Designing a minibinder against a Holliday junction resolvase

Target, a Holliday junction resolvase: MKLKIEIEGIPPSVNHAYRKRGNGYGMYMTATAREFKEYVHYLAVKAMRKAKWTRLPNDKSFYKMKVYFYFKNRRHPDPNNLLKILIDALEGVVFENDRNIDIETNSSITGENKTLVVFEK

Starting minibinder, 64 residues: SLEELKEKLKEIRKKYPGRHELMDEVFRFLAEKAMDSPAFDELLEGVYETIKKDPKSLEKYLSQ

Modelled complex:
Amino acid sequence: MKLKIEIEGIPPSVNHAYRKRGNGYGMYMTATAREFKEYVHYLAVKAMRKAKWTRLPNDKSFYKMKVYFYFKNRRHPDPNNLLKILIDALEGVVFENDRNIDIETNSSITGENKTLVVFEK
Amino acid sequence: SLEELKEKLKEIRKKYPGRHELMDEVFRFLAEKAMDSPAFDELLEGVYETIKKDPKSLEKYLSQ
Repeated sequence: MKLKIEIEGIPPSVNHAYRKRGNGYGMYMTATAREFKEYVHYLAVKAMRKAKWTRLPNDKSFYKMKVYFYFKNRRHPDPNNLLKILIDALEGVVFENDRNIDIETNSSITGENKTLVVFEK
Repeated sequence: SLEELKEKLKEIRKKYPGRHELMDEVFRFLAEKAMDSPAFDELLEGVYETIKKDPKSLEKYLSQ
């Protein structure tokens, strides 16, 4: 059984998604990252309904999450910096806890920024 | 039922007045209660767009 979530664009990088508070204590999520998270919530629920997907439980299993980043050109962010906000956006919706998620990333330059997420169980 | 989902969404709106918290809790709920129907698809899109534009209008939207 597979769940596919097609996302227009790429996630904001972690250094653009979170900022230190002005007093140096704690972090907050930027408006851009909040909007991305909200968009992914919507896309994920839509995909889950079509696939009849139930939220992955917090158990002893590992579930494969394949992430495909498609970049517009060679001036792309480091793919490793895109995962944090993407994982945060899916947690509580597609899966209960990221401890159960085994992640594989694949990246290519295609001329258009896009992200594909595939879950397998 | 769809009407039961709408009533629950109104309750969630009352608990979470901020846009971001509302969006989080609404979609956590909808992910759990997804229905295989065109009416649910329409609700899903309408709720997302309404909260994005003006979360205060969610109750009015749900009452239509």

The site centres on a target helix, with charged Arg34, Lys37 and Glu38 at one end, His41, Tyr42 and Val45 in the middle, and Lys46 and Arg49 at the other end. Nearby target loops supply Arg55 and Gly92. The binder covers this surface with its second and third helices and the loop between them.

All structures and outcomes here are computed, not measured. Every substitution is in the binder, and each mutant is made from and compared with the current lead, the best design so far.

Mutant 1 carries p.Leu44Phe in the third helix, where leucine rests against target Tyr42, Val45 and Lys46. With only this difference, would predicted binding stay the same?

Result: No, it would fall sharply. Phenylalanine keeps only Val45 of those partners, and binder Asp24 loses its hydrogen bond to target His41. The rigid ring probably fits poorly in a space suited to leucine.

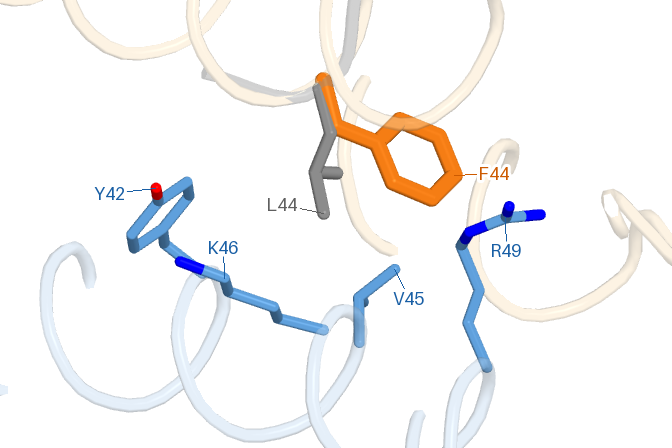
Binder p.Leu44Phe beside target Tyr42, Val45, Lys46 and Arg49, with the old side chain gray, the new one orange and target residues blue. Dashes in these pictures mark polar contacts in a single prediction; some don't hold up in repeat predictions, and the text doesn't count them.

Mutant 2 carries p.Glu32Tyr in the second helix, where glutamate only grazes target Arg55. Does it improve predicted binding?

Result: No, it makes modelled binding worse. Tyrosine lies against Arg55 and hydrogen bonds to it, while the bond from binder Asp24 to target His41 disappears. These contacts do not clearly explain the decline.

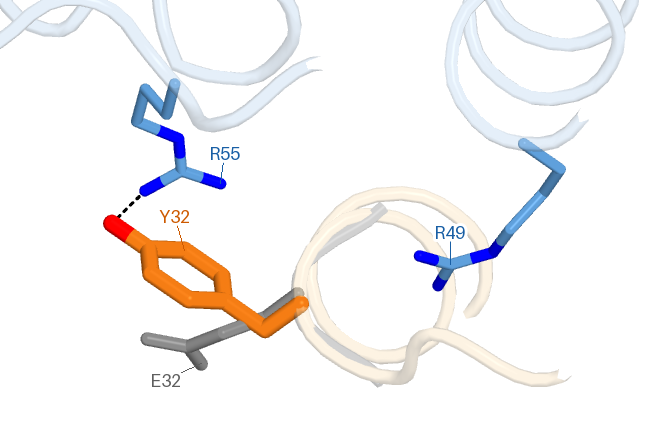
Binder p.Glu32Tyr with target Arg49 and Arg55.

Mutant 3 combines p.Glu21Asp and p.Asp41Gln. Binder Glu21, in the second helix, has no regular partner, while Asp41, in the third, forms a salt bridge with target Arg49. Is this predicted to be a poorer binder than the current lead?

Result: Yes, a much poorer one. It cannot be placed reliably on the target. Removing the negative charge beside Arg49 is a plausible cause, but the two substitutions are not separated.

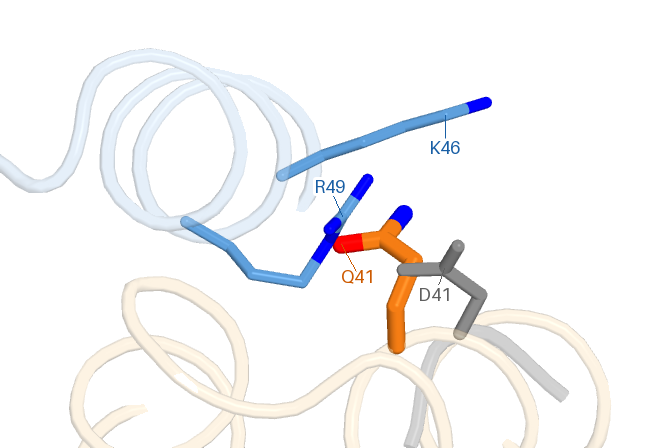
Binder p.Asp41Gln, overlaid on the earlier design's pose, with target Lys46 and Arg49.

Mutant 4 combines p.Asp36Gln and p.Leu44Pro. Binder Asp36 pairs with target Arg49 from the loop, and Leu44 touches target Tyr42, Val45 and Lys46. Would predicted binding be unchanged?

Result: No, it would decrease greatly. No dependable bound arrangement emerges. Proline may disrupt the third helix and glutamine cannot form a salt bridge, so either could be responsible.

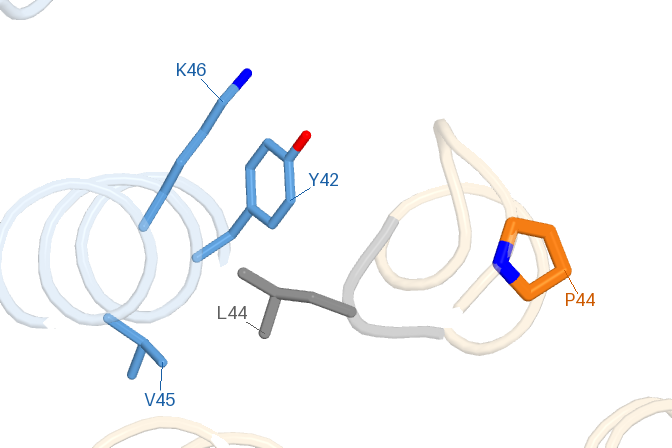
Binder p.Leu44Pro, overlaid on the earlier design's pose, with target Tyr42, Val45 and Lys46.

Mutant 5 carries p.Arg19Lys early in the second helix, where arginine forms a salt bridge with target Glu38. Does it strengthen modelled binding?

Result: No, it is roughly neutral, and the starting design remains the current lead. Lysine hardly reaches Glu38, and binder Tyr48 also loses touch with that residue. This suggests that the salt bridge contributes little here.

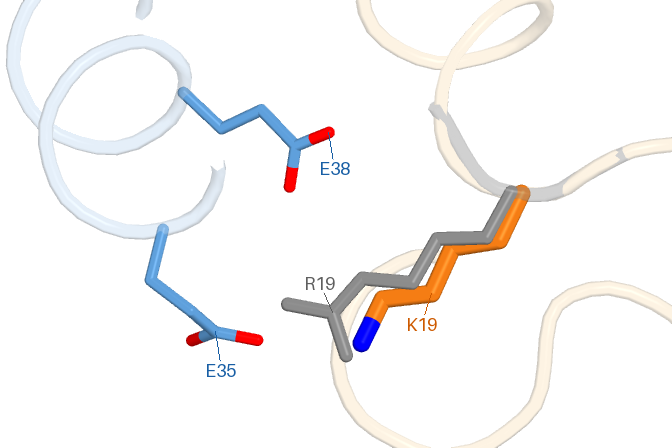
Binder p.Arg19Lys with target Glu35 and Glu38.

Mutant 6 carries p.Asp24Ala in the second helix. The aspartate forms salt bridges with target Arg34 and Lys37 and a hydrogen bond to target His41. Is the mutant expected to bind more poorly?

Result: No, it is a better predicted binder and becomes the current lead. Alanine merely brushes His41, and binder Arg19 now lies against target Glu38. Stripping water from a carboxylate is costly, and the aspartate's polar bonds may not have repaid that cost. Alanine also favors a helix, which may help.

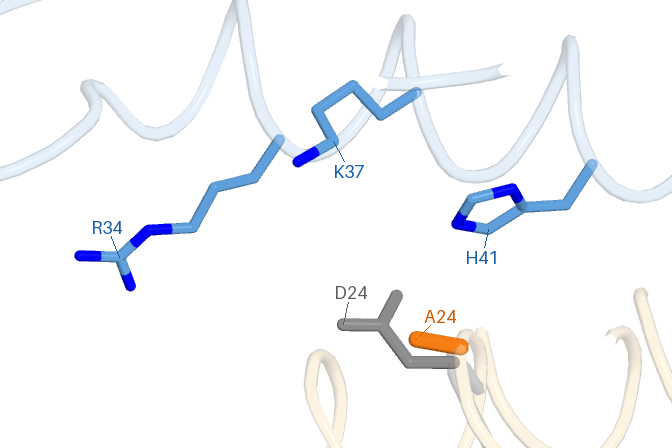
Binder p.Asp24Ala with target Arg34, Lys37 and His41.

Mutant 7 tries p.Leu44Phe on the Ala24 background, where the leucine touches target Val45 and Lys46. If this were the only difference, would computed binding remain the same?

Result: No, it would drop steeply. Yet the ring reaches target Tyr42, Val45, Lys46 and Arg49, and binder Glu45 gains polar bonds to Tyr42 and Lys46. Binder Tyr48 loses target Glu38. The contacts alone do not explain the drop, though the larger ring may strain the fit between the helices.

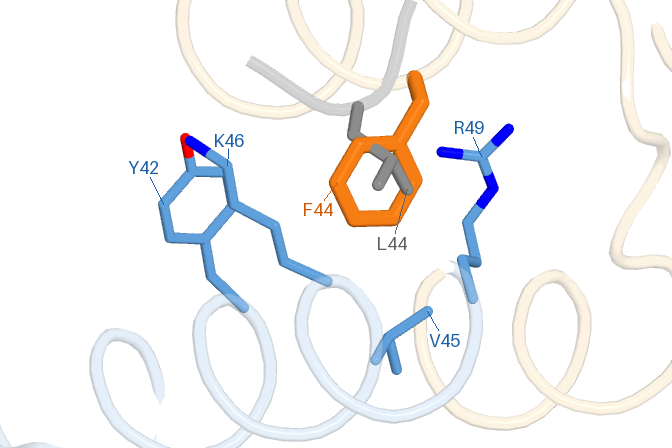
Binder p.Leu44Phe with target Tyr42, Val45, Lys46 and Arg49.

Mutant 8 carries p.Asp36Ala, replacing the loop aspartate that pairs with target Arg49. Does it improve predicted binding?

Result: No, predicted binding weakens. Alanine finds no lasting partner, and contacts vanish between binder Glu45 and target Tyr42, and between binder Tyr48 and target Glu38. The loop's salt bridge probably helps seat the neighboring helix.

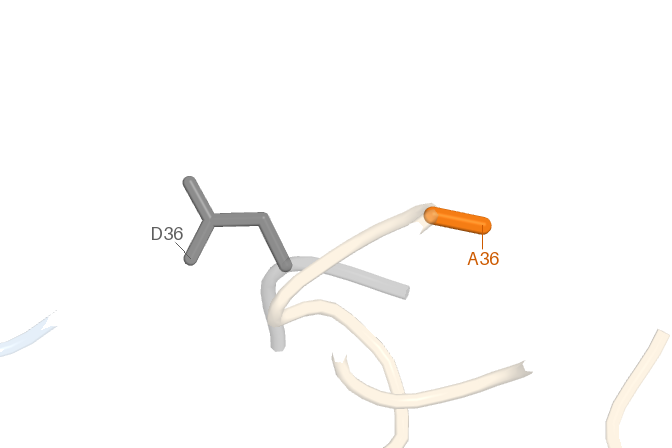
Binder p.Asp36Ala, with the old binder overlaid on the new pose and no target residue near enough to draw.

Mutant 9 combines p.Arg19Phe and p.Arg28Lys in the second helix. Binder Arg19 pairs with target Glu38. Binder Arg28 lies against the target loops, making a backbone hydrogen bond with Arg55, a hydrogen bond to the Gly92 backbone and a salt bridge with Glu96. Is this a poorer predicted binder?

Result: Yes, far poorer. Phenylalanine leans on target Arg34 and Glu38. Lysine keeps the Arg55 backbone bond and still touches Gly92, but loses the polar bonds to Gly92 and Glu96. Arginine's broad guanidinium group may be needed to span both, although neither substitution is tested alone.

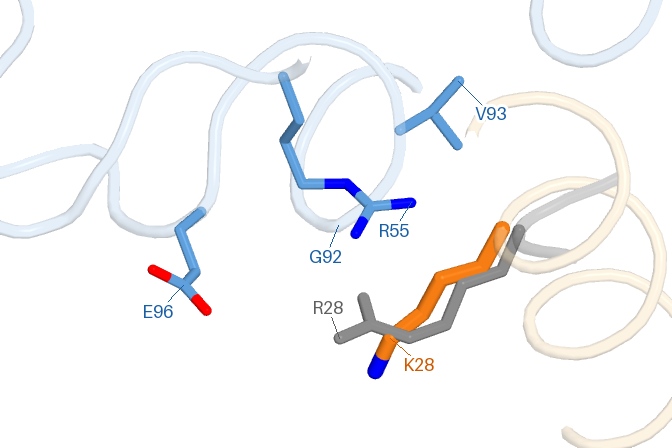
Binder p.Arg28Lys with target Arg55, Gly92, Val93 and Glu96.

Mutant 10 carries p.Leu44Lys, at the leucine beside target Val45 and Lys46. Would modelled binding hold steady?

Result: No, it would fall a long way, and the binder's placement becomes uncertain. A positive charge is probably unwelcome between a nonpolar valine and another lysine.

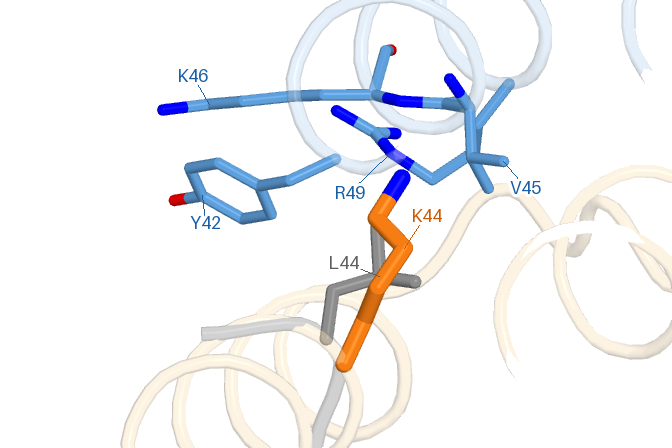
Binder p.Leu44Lys, overlaid on the earlier design's pose, with target Tyr42, Val45, Lys46 and Arg49.

Mutant 11 combines p.Arg28Glu and p.Asp41Thr. Binder Arg28 engages target Arg55, Gly92 and Glu96, while binder Asp41 pairs with target Arg49. Do these substitutions improve computed binding?

Result: No, they make it much worse. Glutamate retains only the backbone bond to Arg55, and threonine makes no consistent contact. Salt bridges disappear in separate parts of the site, and either loss could matter.

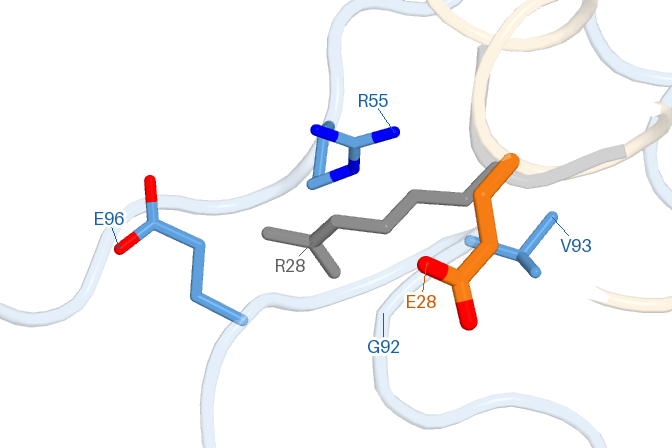
Binder p.Arg28Glu with target Arg55, Gly92, Val93 and Glu96.

Mutant 12 carries only p.Asp41Tyr, at the third-helix partner of target Arg49. Is it expected to be a poorer binder than the current lead?

Result: Yes, by a wide margin. The prediction settles on no trustworthy complex. This implicates binder position 41 on its own, although lost charge and added bulk are both possible reasons.

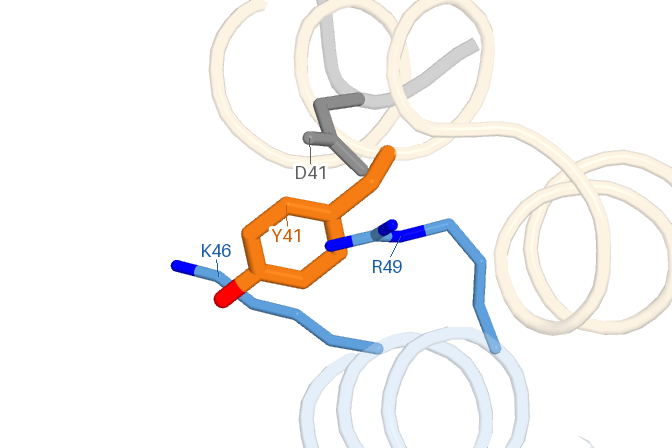
Binder p.Asp41Tyr, overlaid on the earlier design's pose, with target Lys46 and Arg49.

Mutant 13 combines p.Asp41Ser and p.Leu44Met in the third helix. The aspartate meets target Arg49, and the leucine meets target Val45 and Lys46. Would predicted binding stay as it is?

Result: No, it would decrease sharply. The binder sits differently, and neither new residue keeps hold of the target. The original pair may fix this helix in place, but their separate shares are unknown.

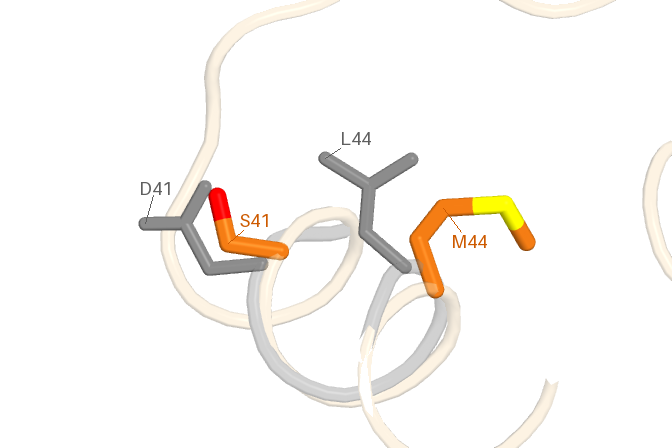
Binder p.Leu44Met and p.Asp41Ser, with the old binder overlaid on the new pose and no target residue near enough to draw.

Mutant 14 carries p.Phe27Pro in the second helix, where the ring covers target His41, Tyr42 and Val45. Does it help modelled binding?

Result: No, it makes it far worse, leaving no reliable docking position. Proline removes the aromatic surface and probably distorts the helix too, so the two effects cannot be told apart.

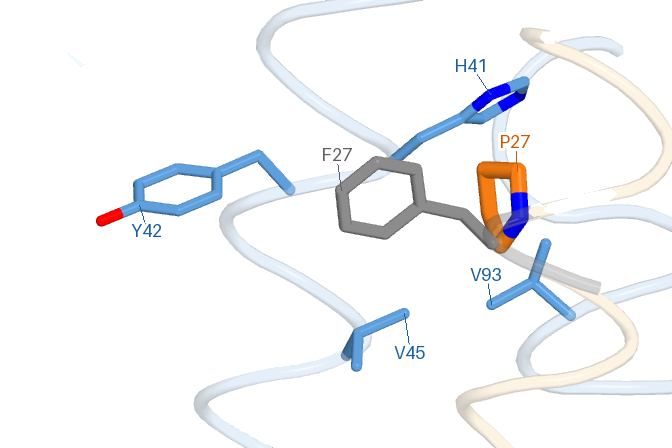
Binder p.Phe27Pro with target His41, Tyr42, Val45 and Val93.

Mutant 15 carries p.Tyr48Arg in the third helix, where tyrosine lies across target Glu38, Tyr39 and Tyr42. Is this a poorer predicted binder?

Result: Yes, much poorer. Arginine touches and hydrogen bonds to Tyr39 and forms a salt bridge with target Glu8, but leaves Glu38 and Tyr42. Binder Glu45 also loses Tyr42. The new polar bonds apparently cannot replace the ring's packing.

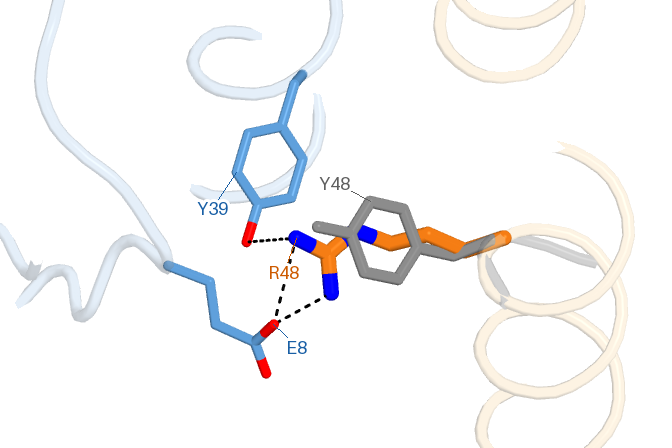
Binder p.Tyr48Arg with target Glu8 and Tyr39, the old binder overlaid on the new pose.

Mutant 16 combines p.Arg13Leu in the first helix and p.Gly18Asp in the following loop. Neither original residue has a regular partner on the target. With only these differences, would predicted binding remain the same?

Result: No, it would increase, and both substitutions join Ala24 in the current lead. Neither new residue steadily touches the target, so contacts do not explain the gain. An effect on the binder's fold or overall charge is possible, and neither substitution can be credited alone.

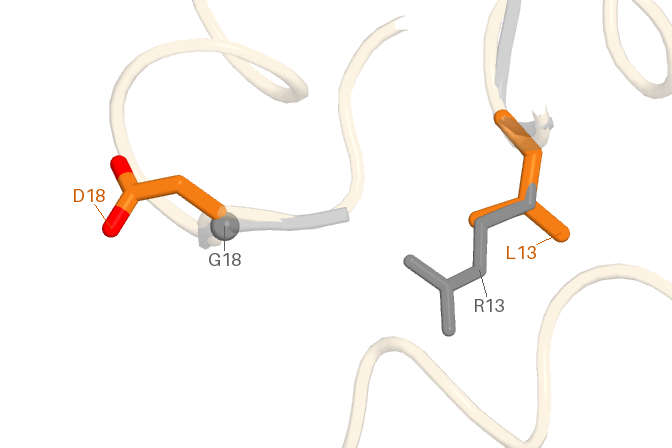
Binder p.Arg13Leu and p.Gly18Asp, with no target residue near enough to draw.

Mutant 17 carries p.His20Gln early in the second helix, where histidine rests on target Arg34. Does it improve predicted binding?

Result: Yes, and it becomes the current lead. Glutamine reaches target Met29 on a strand and hydrogen bonds to target Lys37. Binder Arg19 settles against target Arg34 despite their like charges, and binder Glu45 gains a hydrogen bond to target Tyr42, while some packing on target Gly92 and Glu38 is lost. A flexible, neutral amide may suit this positively charged edge better than a ring.

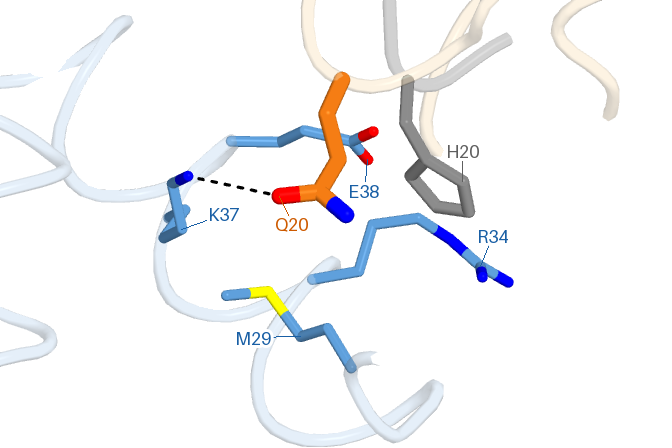
Binder p.His20Gln with target Met29, Arg34, Lys37 and Glu38.

Mutant 17 is the best design overall, carrying p.Arg13Leu, p.Gly18Asp, p.His20Gln and p.Asp24Ala. Its predicted binding is far better than that of the start, and its interface is modelled with confidence.

Final sequence: SLEELKEKLKEILKKYPDRQELMAEVFRFLAEKAMDSPAFDELLEGVYETIKKDPKSLEKYLSQ

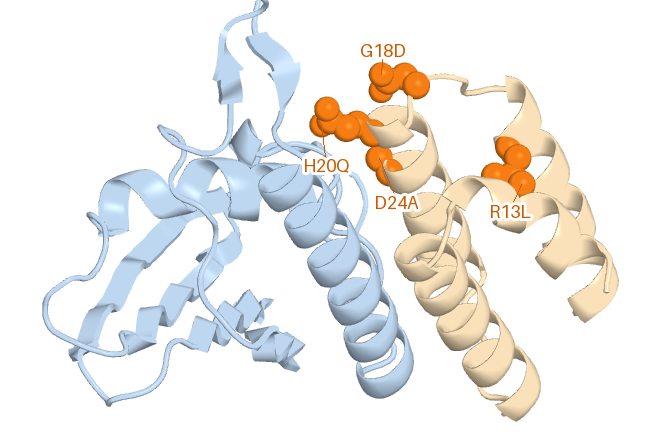
The whole final complex, with the target pale blue, the binder pale orange and side chains that differ from the start as orange spheres.

Against this target, the predictions favor a nonpolar centre with charged partners around it. Binder Phe27, Leu44 and Tyr48 cover the target helix around Tyr42 and Val45, which suggests keeping aromatic rings at 27 and 48 and leucine at 44. Binder Asp36 and Asp41 supply negative charge for target Arg49. Binder Arg28 links target Gly92 and Glu96, although the evidence for it comes only from double mutants.

Near target Lys37 and His41, the predictions favor glutamine at binder position 20 and alanine at 24, with binder Leu13 and Asp18 kept as a pair away from the interface. They disfavor proline in the contacting helices, an aromatic ring or positive charge at binder position 44, tyrosine at 32, arginine at 48, and removal of either aspartate beside target Arg49. An added salt bridge or hydrogen bond is not by itself a reason to expect tighter binding.